Mutational variants of a nanobody designed against a DUF1828 domain-containing protein

The starting design is a nanobody (VHH) of 112 residues, modeled against helices and a neighboring loop of a DUF1828 domain-containing protein from Companilactobacillus mishanensis. All structures here are computed, and every effect on binding is a prediction from them, not a measurement. Numbering is sequential along each chain, with no antibody scheme.

Target sequence: MDEPEYLVFPFEIKDFGKIKMRLIRNKGMVTLSDEGKVQMYVKNNDISQSVISHFLEKYKVKQHGKELFVIVPENELKMAKDRLLQAILGILVN

Starting design: EVQLVESGGGLVQAGGSLRLSCVASGISISGKLMAWYRQPPGNERDWVATITDDITFYADSVKGRFTVSRDNAKNTLYLQMNSLEPEDTATYYCWDNTDDIWGQGTLVTVSS

Predicted starting complex, target first:
């Protein structure tokens, strides 16, 4: 039985908290997800969707509903973590 | 294989300035998220500053006094520290998000 696995980054963003990513492993692929937390912040802070789209496109981050995520082969996890984190920070701190 | 080596720490009087360096080997820092942290004596490690490909941002306690930057040609991360205060006394570490690797630290002591 799989326990939830999270990556927690060692800094806090004012009015958002710590950035956490849900990590899901499946058949040699990994998914990193913000679980929709960024879009909740965006709505509450009136950040334009064009800003969000810019960073998602730049860092190759996918969106489904409110969820921001990346899916990559397991050997690409380190770089995918960096891409998703930079995209999130660009949205939150921009 | 991957190493981060901080340098530039030392003793400085309050109001003074220091520039810290973090030389990376085994990886390129270009375009990646890198950060500085510090650990005051007897306390936990605190975040100081982060640099991404797009932005820099800072802990409130250092905002306006500290500047993070990097030189991709030298594969080196910098922290310029101005208007130093005794509360800035700590061991300073650079951090590589991609590999979750820390340097060994460089000690900064600010005397009043």
């Amino acid at each position: 039985m799989d326990e939830p696995e999270y990556l927690v980054f060692p800094f806090e963003i004012k009015d958002f908290g710590k950035i956490k990513m849900r990590l899901i492993r499946n058949k040699g692929m990994v998914t990193l997800s913000d679980e929709g937390k960024v879009q909740m912040y965006v709505k509450n802070n009136d950040i334009s969707q064009s800003v969000i789209s810019h960073f998602l496109e730049k860092y190759k981050v996918k969106q489904h509903g409110k969820e921001l995520f990346v899916i990559v082969p397991e050997n690409e996890l380190k770089m995918a973590k960096d891409r998703l984190l930079q995209a999130i920070l660009g949205i939150l701190v921009n | 294989e991957v190493q981060l080596v901080e340098s530039g720490g030392g003793l400085v009087q309050a109001g003074g300035s220091l520039r810290l360096s973090c030389v990376a080997s085994g990886i390129s820092i270009s375009g990646k998220l890198m950060a500085w942290y510090r650990q005051p004596p007897g306390n936990e490690r605190d975040w100081v500053a982060t640099i991404t490909d797009d932005i820099t941002f800072y802990a409130d306690s250092v905002k306006g006094r500290f500047t993070v930057s990097r030189d991709n040609a030298k594969n080196t991360l910098y922290l310029q520290m101005n208007s130093l205060e005794p509360e800035d006394t700590a061991t300073y570490y650079c951090w590589d998000n991609t590999d979750d690797i820390w340097g060994q630290g460089t000690l900064v002591t600010v005397s009043s």

CDR1 hydrogen-bonds through its backbone to the target's Asp82 and Gln86. CDR2 spans a helical surface from the target's Phe55, Lys58 and Tyr59 to its Leu89 and Val93, while CDR3 reaches the target's Lys78 and Lys81. The binder's Tyr37, Trp47 and Trp95 meet the target loop at Pro10 and Phe11. Each variant is made from, and compared with, the current lead, initially this design.

The first variant combines Lys32Glu, Thr50Trp and Asp54Gln. In the lead, Lys32 rests on the target's Met79, Thr50 grazes its Phe11, and Asp54 lies against its Phe55 and Tyr59, with a hydrogen bond to Tyr59 and a salt bridge to Lys58. The combination is a heavy loser for predicted binding. No reliable complex emerges, so the charge reversal, added bulk and removed acid cannot be judged separately.

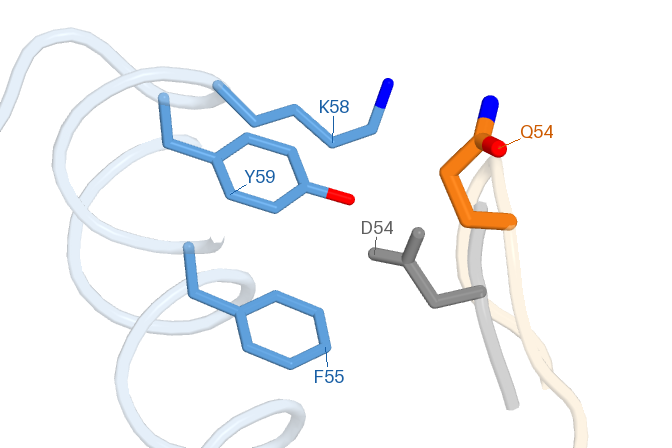
Asp54Gln near target Phe55, Lys58 and Tyr59, with the old side chain gray, the new one orange and target residues blue. Only one of the repeated predictions is pictured each time, with dashes for its possible hydrogen bonds; the text counts only contacts that most of the models share.

Next come Leu33Glu, Phe57Glu and Asp99Tyr. Leu33 sits against the target's Leu85 and Gln86, its backbone bonded to Asp82. Phe57 covers the target's Phe11, Ile13, Leu89 and Val93, and Asp99 pairs with its Lys78. The computed binding call is a large loss. The placement of the binder is uncertain, plausibly because two acids now face largely nonpolar surface, where shedding water is costly.

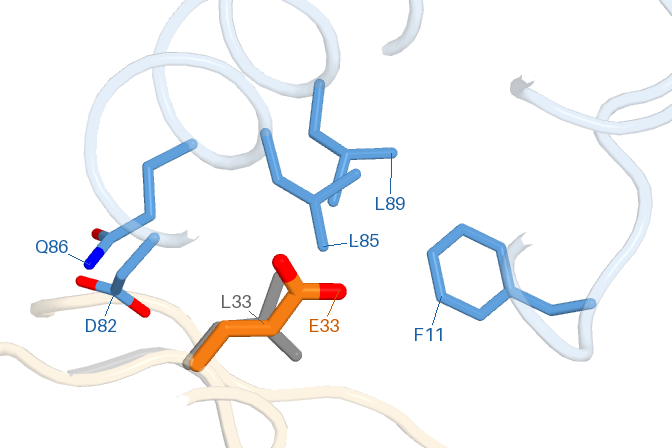
Leu33Glu, laid onto the earlier design's pose, with target Phe11, Asp82, Leu85, Gln86 and Leu89.

Asp54Ile, made alone, replaces the acid that contacts the target's Phe55, Lys58 and Tyr59. The modeled verdict is a severely impaired binder. Ile54 keeps only the target's Phe55, although the binder's Asp53 picks up a hydrogen bond to Tyr59. Isoleucine branches close to the backbone, and its shape may leave it unable to make up for the lost polar bonds.

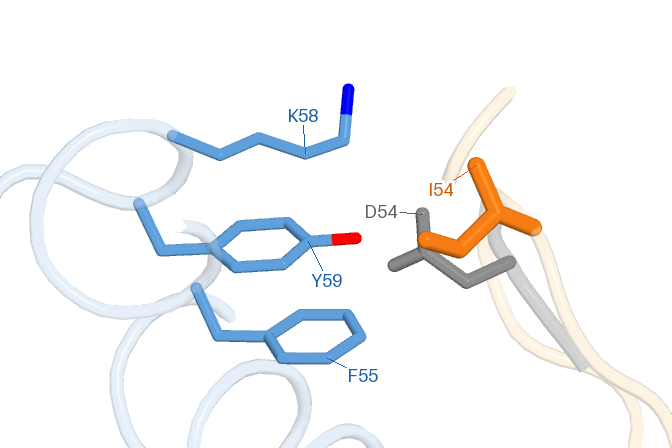
Asp54Ile with target Phe55, Lys58 and Tyr59.

Gly31Leu, Leu33Phe and Asp54Asn alter the glycine whose backbone bonds to the target's Gln86, the leucine against its Leu85, and the acid paired with its Lys58. The set is flagged for a large predicted affinity loss. The model finds no dependable docking arrangement. Two larger side chains may crowd CDR1, but the change at position 54 could also contribute.

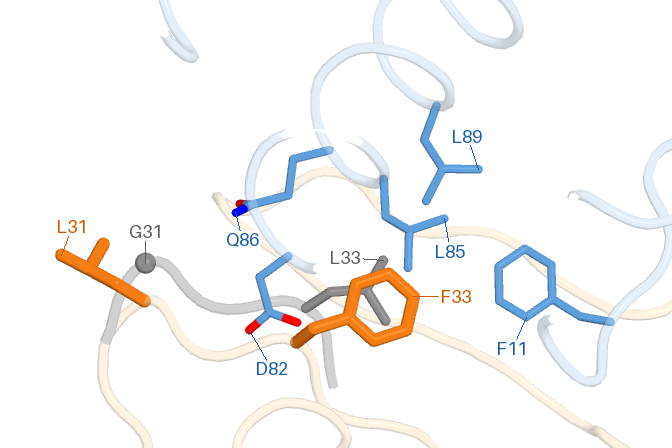
Leu33Phe and Gly31Leu with target Phe11, Asp82, Leu85, Gln86 and Leu89.

Leu33Val shortens the side chain against the target's Leu85 and Gln86, and Phe57Arg replaces the ring over its Phe11, Ile13, Leu89 and Val93. Incorporating both is expected to reduce affinity. Val33 preserves the leucine's contacts, and the binder's Asn97 gains the target's Phe9 and Leu85, but Arg57 retains only Ile13 and Val93. Poorer coverage of this nonpolar patch is a plausible cause.

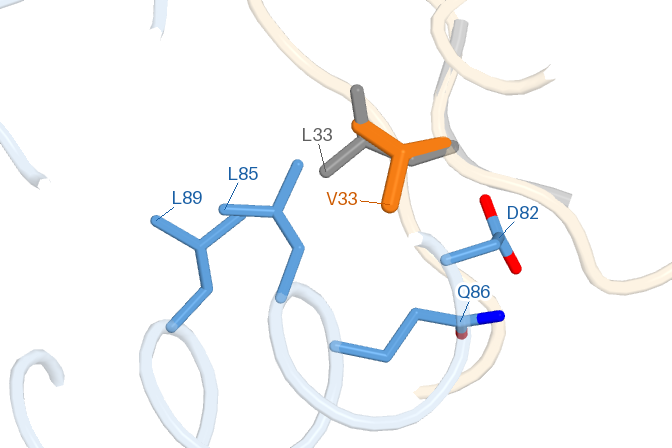
Leu33Val with target Asp82, Leu85, Gln86 and Leu89.

Asp99Ser changes the CDR3 residue that forms a salt bridge with the target's Lys78. It is best called neutral for predicted binding, and the lead is retained. Ser99 makes no persistent contact, which suggests that this ion pair contributes little, as is common when water competes for both charges.

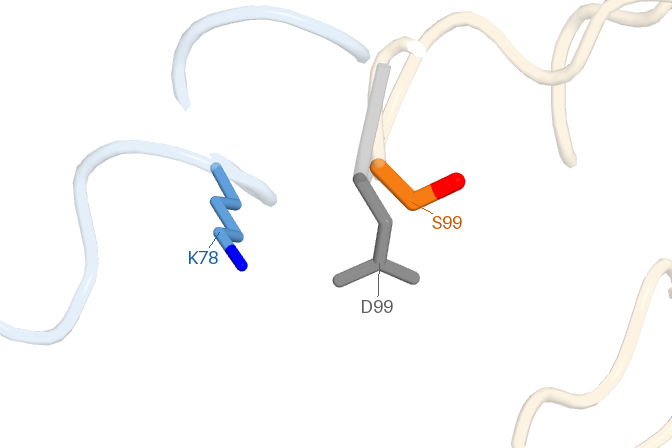
Asp99Ser with target Lys78.

Ile55Leu, Thr98Tyr and Asp99Asn are made together. Ile55 contacts the target's Leu89 and Val93, Thr98 lies against its Lys78 with a backbone bond to Lys81, and Asp99 pairs with Lys78. The computed call is essentially no change, so the lead stands. Leu55 shifts to the target's Phe55 and Gly90, Tyr98 adds Met79 but loses the backbone bond, and Asn99 hydrogen-bonds to Lys78. The binder's Asp53 settles against the target's Lys58 and Tyr59 as Asp54 loses its packing and salt bridge. Gains and losses may cancel.

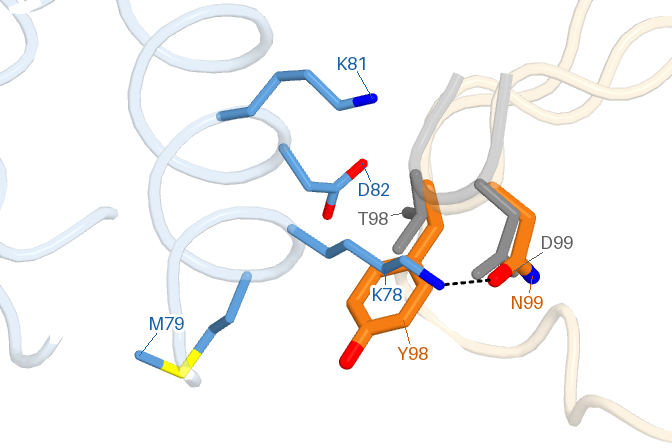
Thr98Tyr and Asp99Asn with target Lys78, Met79, Lys81 and Asp82.

Leu33Ile substitutes an isomer for the leucine that lies against the target's Leu85 and Gln86 and bonds through its backbone to Asp82. The predicted verdict is a greatly impaired binder. No trustworthy complex remains to explain why. The site appears sensitive to exact shape, though branching alone is an incomplete explanation, since the smaller, similarly branched valine keeps its contacts.

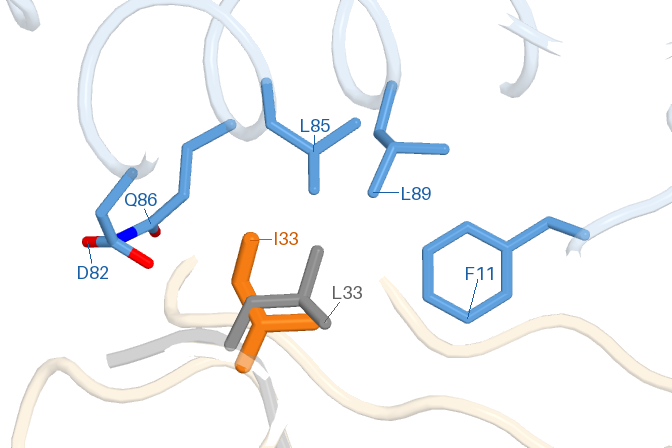
Leu33Ile with target Phe11, Asp82, Leu85, Gln86 and Leu89.

Thr52Phe, Trp95Leu and Asp99Asn change residues touching the target's Gln86, Pro10 and Lys78, respectively. The model flags a major affinity loss and cannot place the binder reliably. Asn99 has already appeared in a neutral variant, so suspicion falls on crowding at position 52 or removal of the ring against the target's proline.

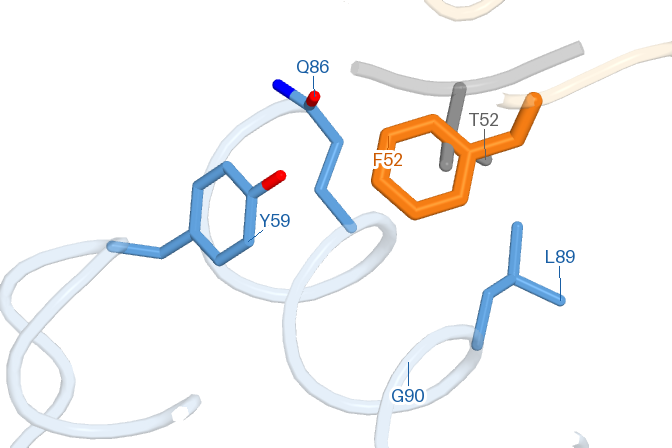
Thr52Phe with target Tyr59, Gln86, Leu89 and Gly90.

Asp100Gln neutralizes a residue that only brushes the target's Lys81. Incorporating it is predicted to lower affinity. Gln100 makes the same marginal contact, but the binder's Asn97 loses its backbone hydrogen bond to that lysine. The aspartate may help position CDR3 or offer favorable charge nearby.

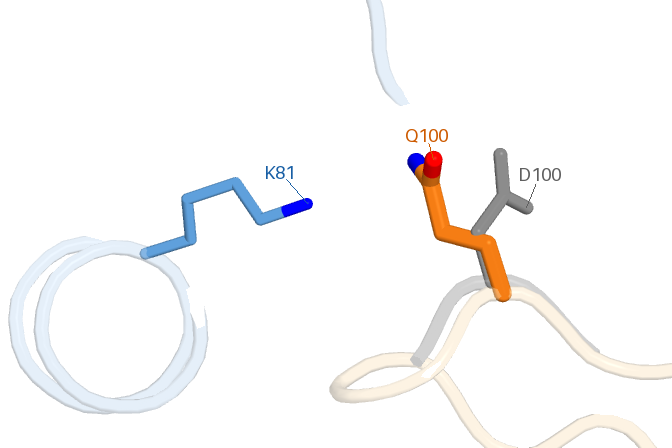
Asp100Gln with target Lys81.

Leu33Pro, Phe57Gly and Asp100Leu replace the leucine bonded to the target's Asp82, the ring over its nonpolar patch, and the acid near its Lys81. This variant counts as a substantial loser for modeled binding. Pro33 still fits against the helix but, lacking an amide hydrogen, makes no backbone bond. Gly57 scarcely reaches the target's Val93, Leu100 has no stable partner, and the binder's Asp53 loses its bonds to Lys58 and Gln86. New CDR3 contacts with the target's Phe9 and Asp82 apparently cannot compensate.

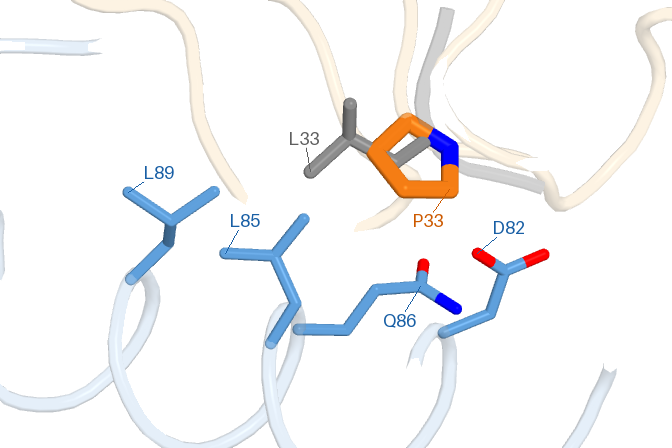
Leu33Pro with target Asp82, Leu85, Gln86 and Leu89.

Thr98Val exchanges a hydroxyl for a methyl group in the residue that lies against the target's Lys78 and bonds through its backbone to Lys81. The predicted binding call is a gain, and this variant becomes the current lead. Val98 keeps both interactions and adds packing with the target's Met79 and Asp82. A nonpolar group of the same size probably suits the methionine and the aliphatic stem of Lys78 without disturbing the backbone.

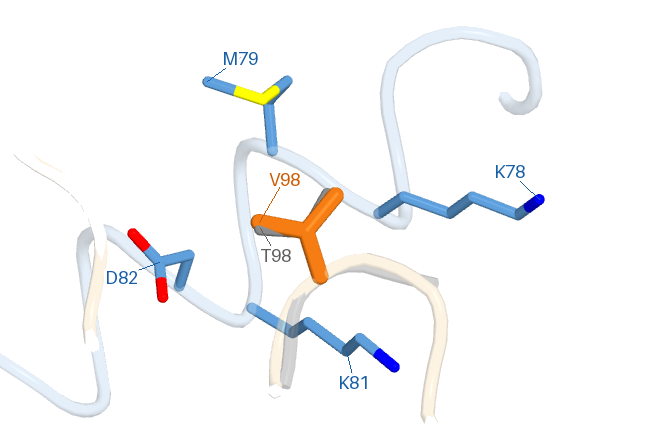
Thr98Val with target Lys78, Met79, Lys81 and Asp82.

On this background, Ile55Asn places an amide where isoleucine meets the target's Leu89 and Val93. The computed verdict is an impaired binder. Asn55 only skims the target's Phe55, Gly90 and Val93, and the binder's Phe57 loses contact with Ile13. In this setting, the lost nonpolar packing seems to go unreplaced.

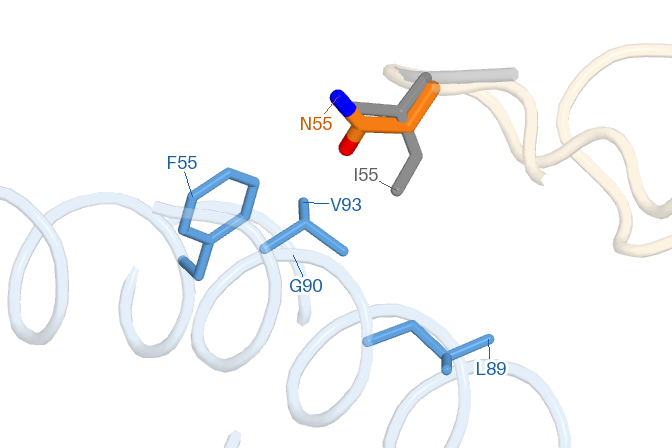
Ile55Asn with target Phe55, Leu89, Gly90 and Val93.

Leu33Ser and Phe57Thr put small hydroxyl side chains in place of the leucine against the target's Leu85 and Gln86 and the ring now touching its Ile13, Leu89 and Val93. The pair is flagged for a steep predicted drop in affinity. Ser33 adds a hydrogen bond to the target's Asp82 but gives up the packing, Thr57 hardly reaches Ile13 and Val93, and the binder's Lys32 leaves Met79. The added bond is probably poor compensation for so much nonpolar contact.

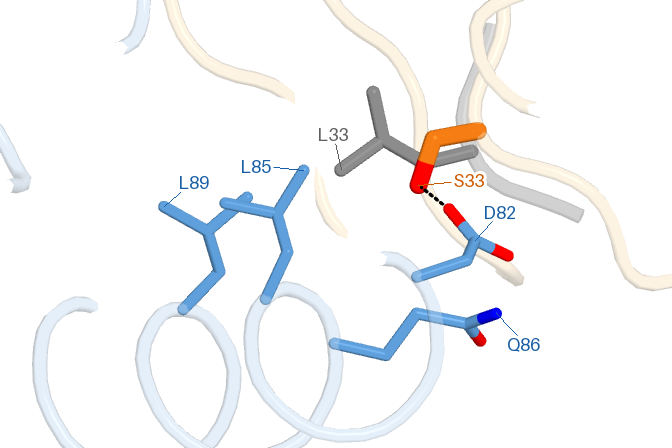
Leu33Ser with target Asp82, Leu85, Gln86 and Leu89.

Leu33Gln, Ile55Tyr and Phe57Tyr alter the binder's cover over the target's Leu85, Gln86, Ile13, Leu89 and Val93. Incorporating them is expected to reduce affinity sharply. No well-defined complex results. Each mutation brings a polar group to a mostly hydrophobic surface and the tyrosines add bulk, but their individual effects are unresolved.

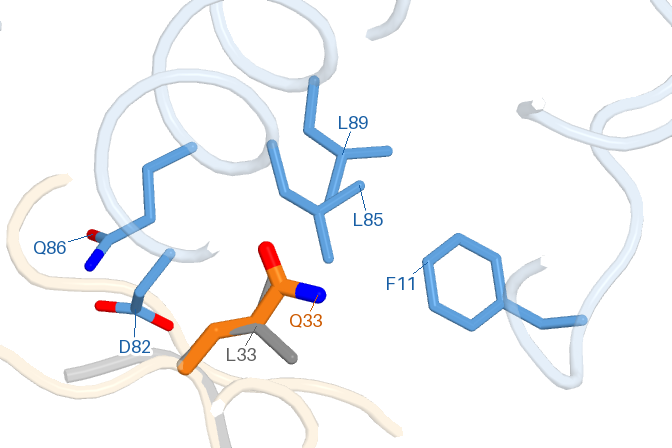
Leu33Gln, laid onto the earlier design's pose, with target Phe11, Asp82, Leu85, Gln86 and Leu89.

Gly31His, Lys32Arg and Trp95Val change residues contacting the target's Gln86, Met79 and Pro10, respectively. The set is a loser for predicted binding by a wide margin. His31 preserves the backbone bond, Arg32 lightly touches the target's Asp82 and Gln86, and Val95 makes no lasting contact. The binder's Leu33 and Thr50 gain the target's Phe11, but in CDR3, Asn97 loses its bonds to Lys81 and Asp82 and Val98 trades packing with Met79 for Lys81. Removing the tryptophan may deprive this loop of support.

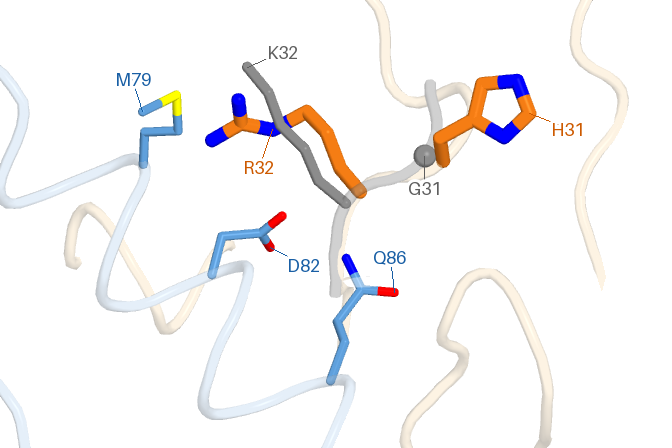
Gly31His and Lys32Arg with target Met79, Asp82 and Gln86.

Lys32His and Leu33Trp introduce rings where the lead touches the target's Met79, Leu85 and Gln86. The modeled call is a large loss, with no credible bound arrangement. Tryptophan may be too big for a site that distinguishes leucine from isoleucine, though a role for the histidine cannot be excluded.

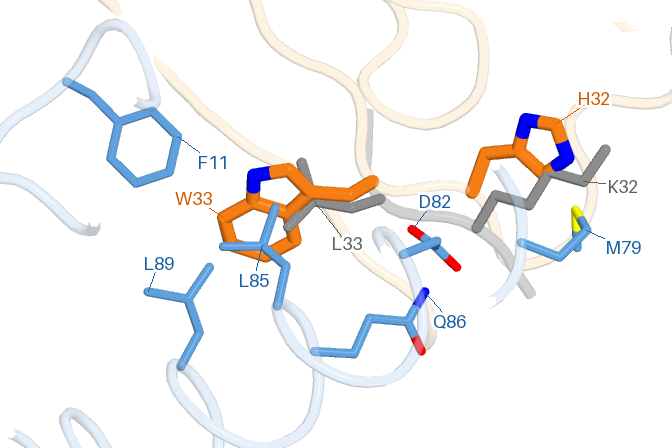
Leu33Trp and Lys32His with target Phe11, Met79, Asp82, Leu85, Gln86 and Leu89.

Lys32Arg, Asp54Leu and Ile55Asn are combined. Lys32 rests on the target's Met79, Asp54 lies against its Phe55, Lys58 and Tyr59 with polar bonds to the latter two, and Ile55 meets its Leu89 and Val93. The predicted verdict is an improved binder, which becomes the current lead. Leu54 gives up the salt bridge but packs against all three target residues and bonds to Tyr59 through its backbone. Arg32 and Asn55 make only glancing contacts. The binder's Leu33 and Thr50 gain the target's Phe11 and Asp53 gains Tyr59, while Phe57 loses Ile13.

Leucine, branching farther out than isoleucine, may fit better among the aromatic rings and lysine stem. It is a likely contributor, since Ile55Asn alone is unfavorable, but it is never isolated and the mutations may depend on one another.

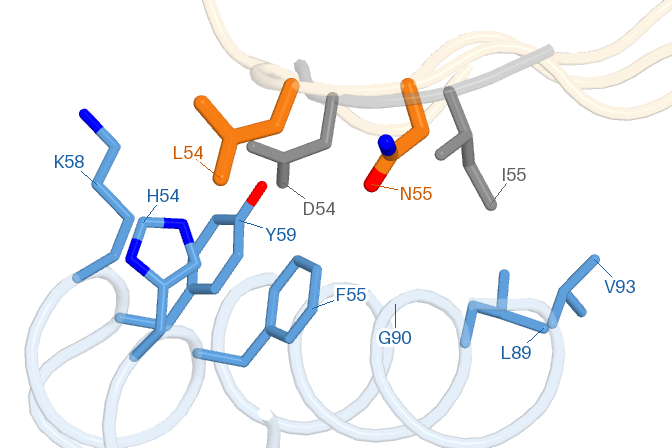
Asp54Leu and Ile55Asn with target His54, Phe55, Lys58, Tyr59, Leu89, Gly90 and Val93.

Thr50Ile and Phe57Ile change the threonine now resting on the target's Phe11 and the ring against its Leu89 and Val93. The pair is flagged for a predicted affinity gain and becomes the current lead. Both isoleucines keep their predecessors' contacts. In the binder's framework, Trp47 gains a hydrogen bond to the backbone of the target's Glu12, Asp60 a salt bridge to Lys14, and Trp102 contact with Pro10, while Leu33 in CDR1 loses Phe11. A more hydrophobic residue at 50 and a smaller one at 57 may together let the framework settle closer to the target loop.

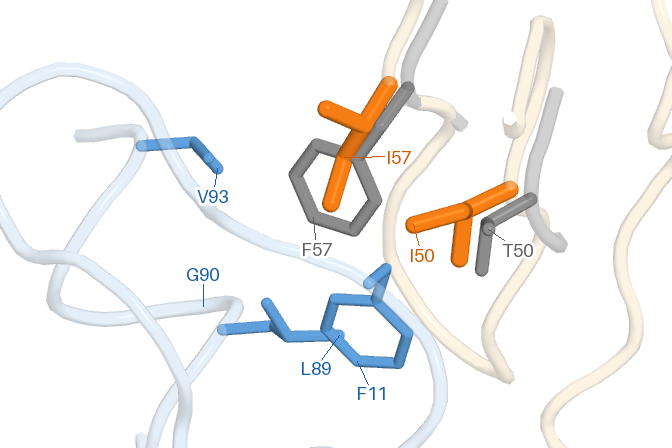
Phe57Ile and Thr50Ile with target Phe11, Leu89, Gly90 and Val93.

This variant is the best design overall, carrying Lys32Arg, Thr50Ile, Asp54Leu, Ile55Asn, Phe57Ile and Thr98Val. Its interface is modeled with confidence, and it is predicted to bind far better than the starting design.

Final design: EVQLVESGGGLVQAGGSLRLSCVASGISISGRLMAWYRQPPGNERDWVAIITDLNTIYADSVKGRFTVSRDNAKNTLYLQMNSLEPEDTATYYCWDNVDDIWGQGTLVTVSS

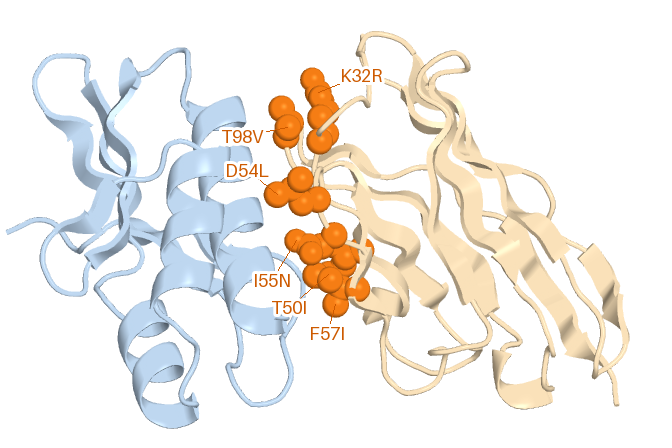
The whole final complex, with the target pale blue, the binder pale orange and side chains that differ from the start as orange spheres.

For this target, the predictions favor medium-sized, well-fitted hydrophobic side chains, supported by backbone hydrogen bonds to the target's Tyr59, Lys81, Asp82 and Gln86. The binder's Leu33, against the target's Leu85, Gln86 and Leu89, is best kept, as every variant replacing it fares worse. Valine suits binder position 98, beside the target's Lys78 and Met79. In the combinations tested, the models also favor leucine at 54 against the target's Phe55, Lys58 and Tyr59, isoleucine at 57 over its Leu89 and Val93, and isoleucine at 50 against its Phe11. The binder's Tyr37, Trp47, Trp95 and Trp102 provide an aromatic face for the target's Pro10 and Phe11.

The predictions argue against isoleucine at binder position 33 or 54 and against neutralizing Asp100. With less certainty, because these changes come in groups, they disfavor bulky additions to CDR1, shrinking Trp95, and charged, polar or very small residues at 57. Asparagine at 55 is tolerated alongside Arg32 and Leu54 but is unfavorable alone. The salt bridges from binder positions 54 and 99 appear dispensable, although the one at 54 is given up profitably only when close packing takes its place.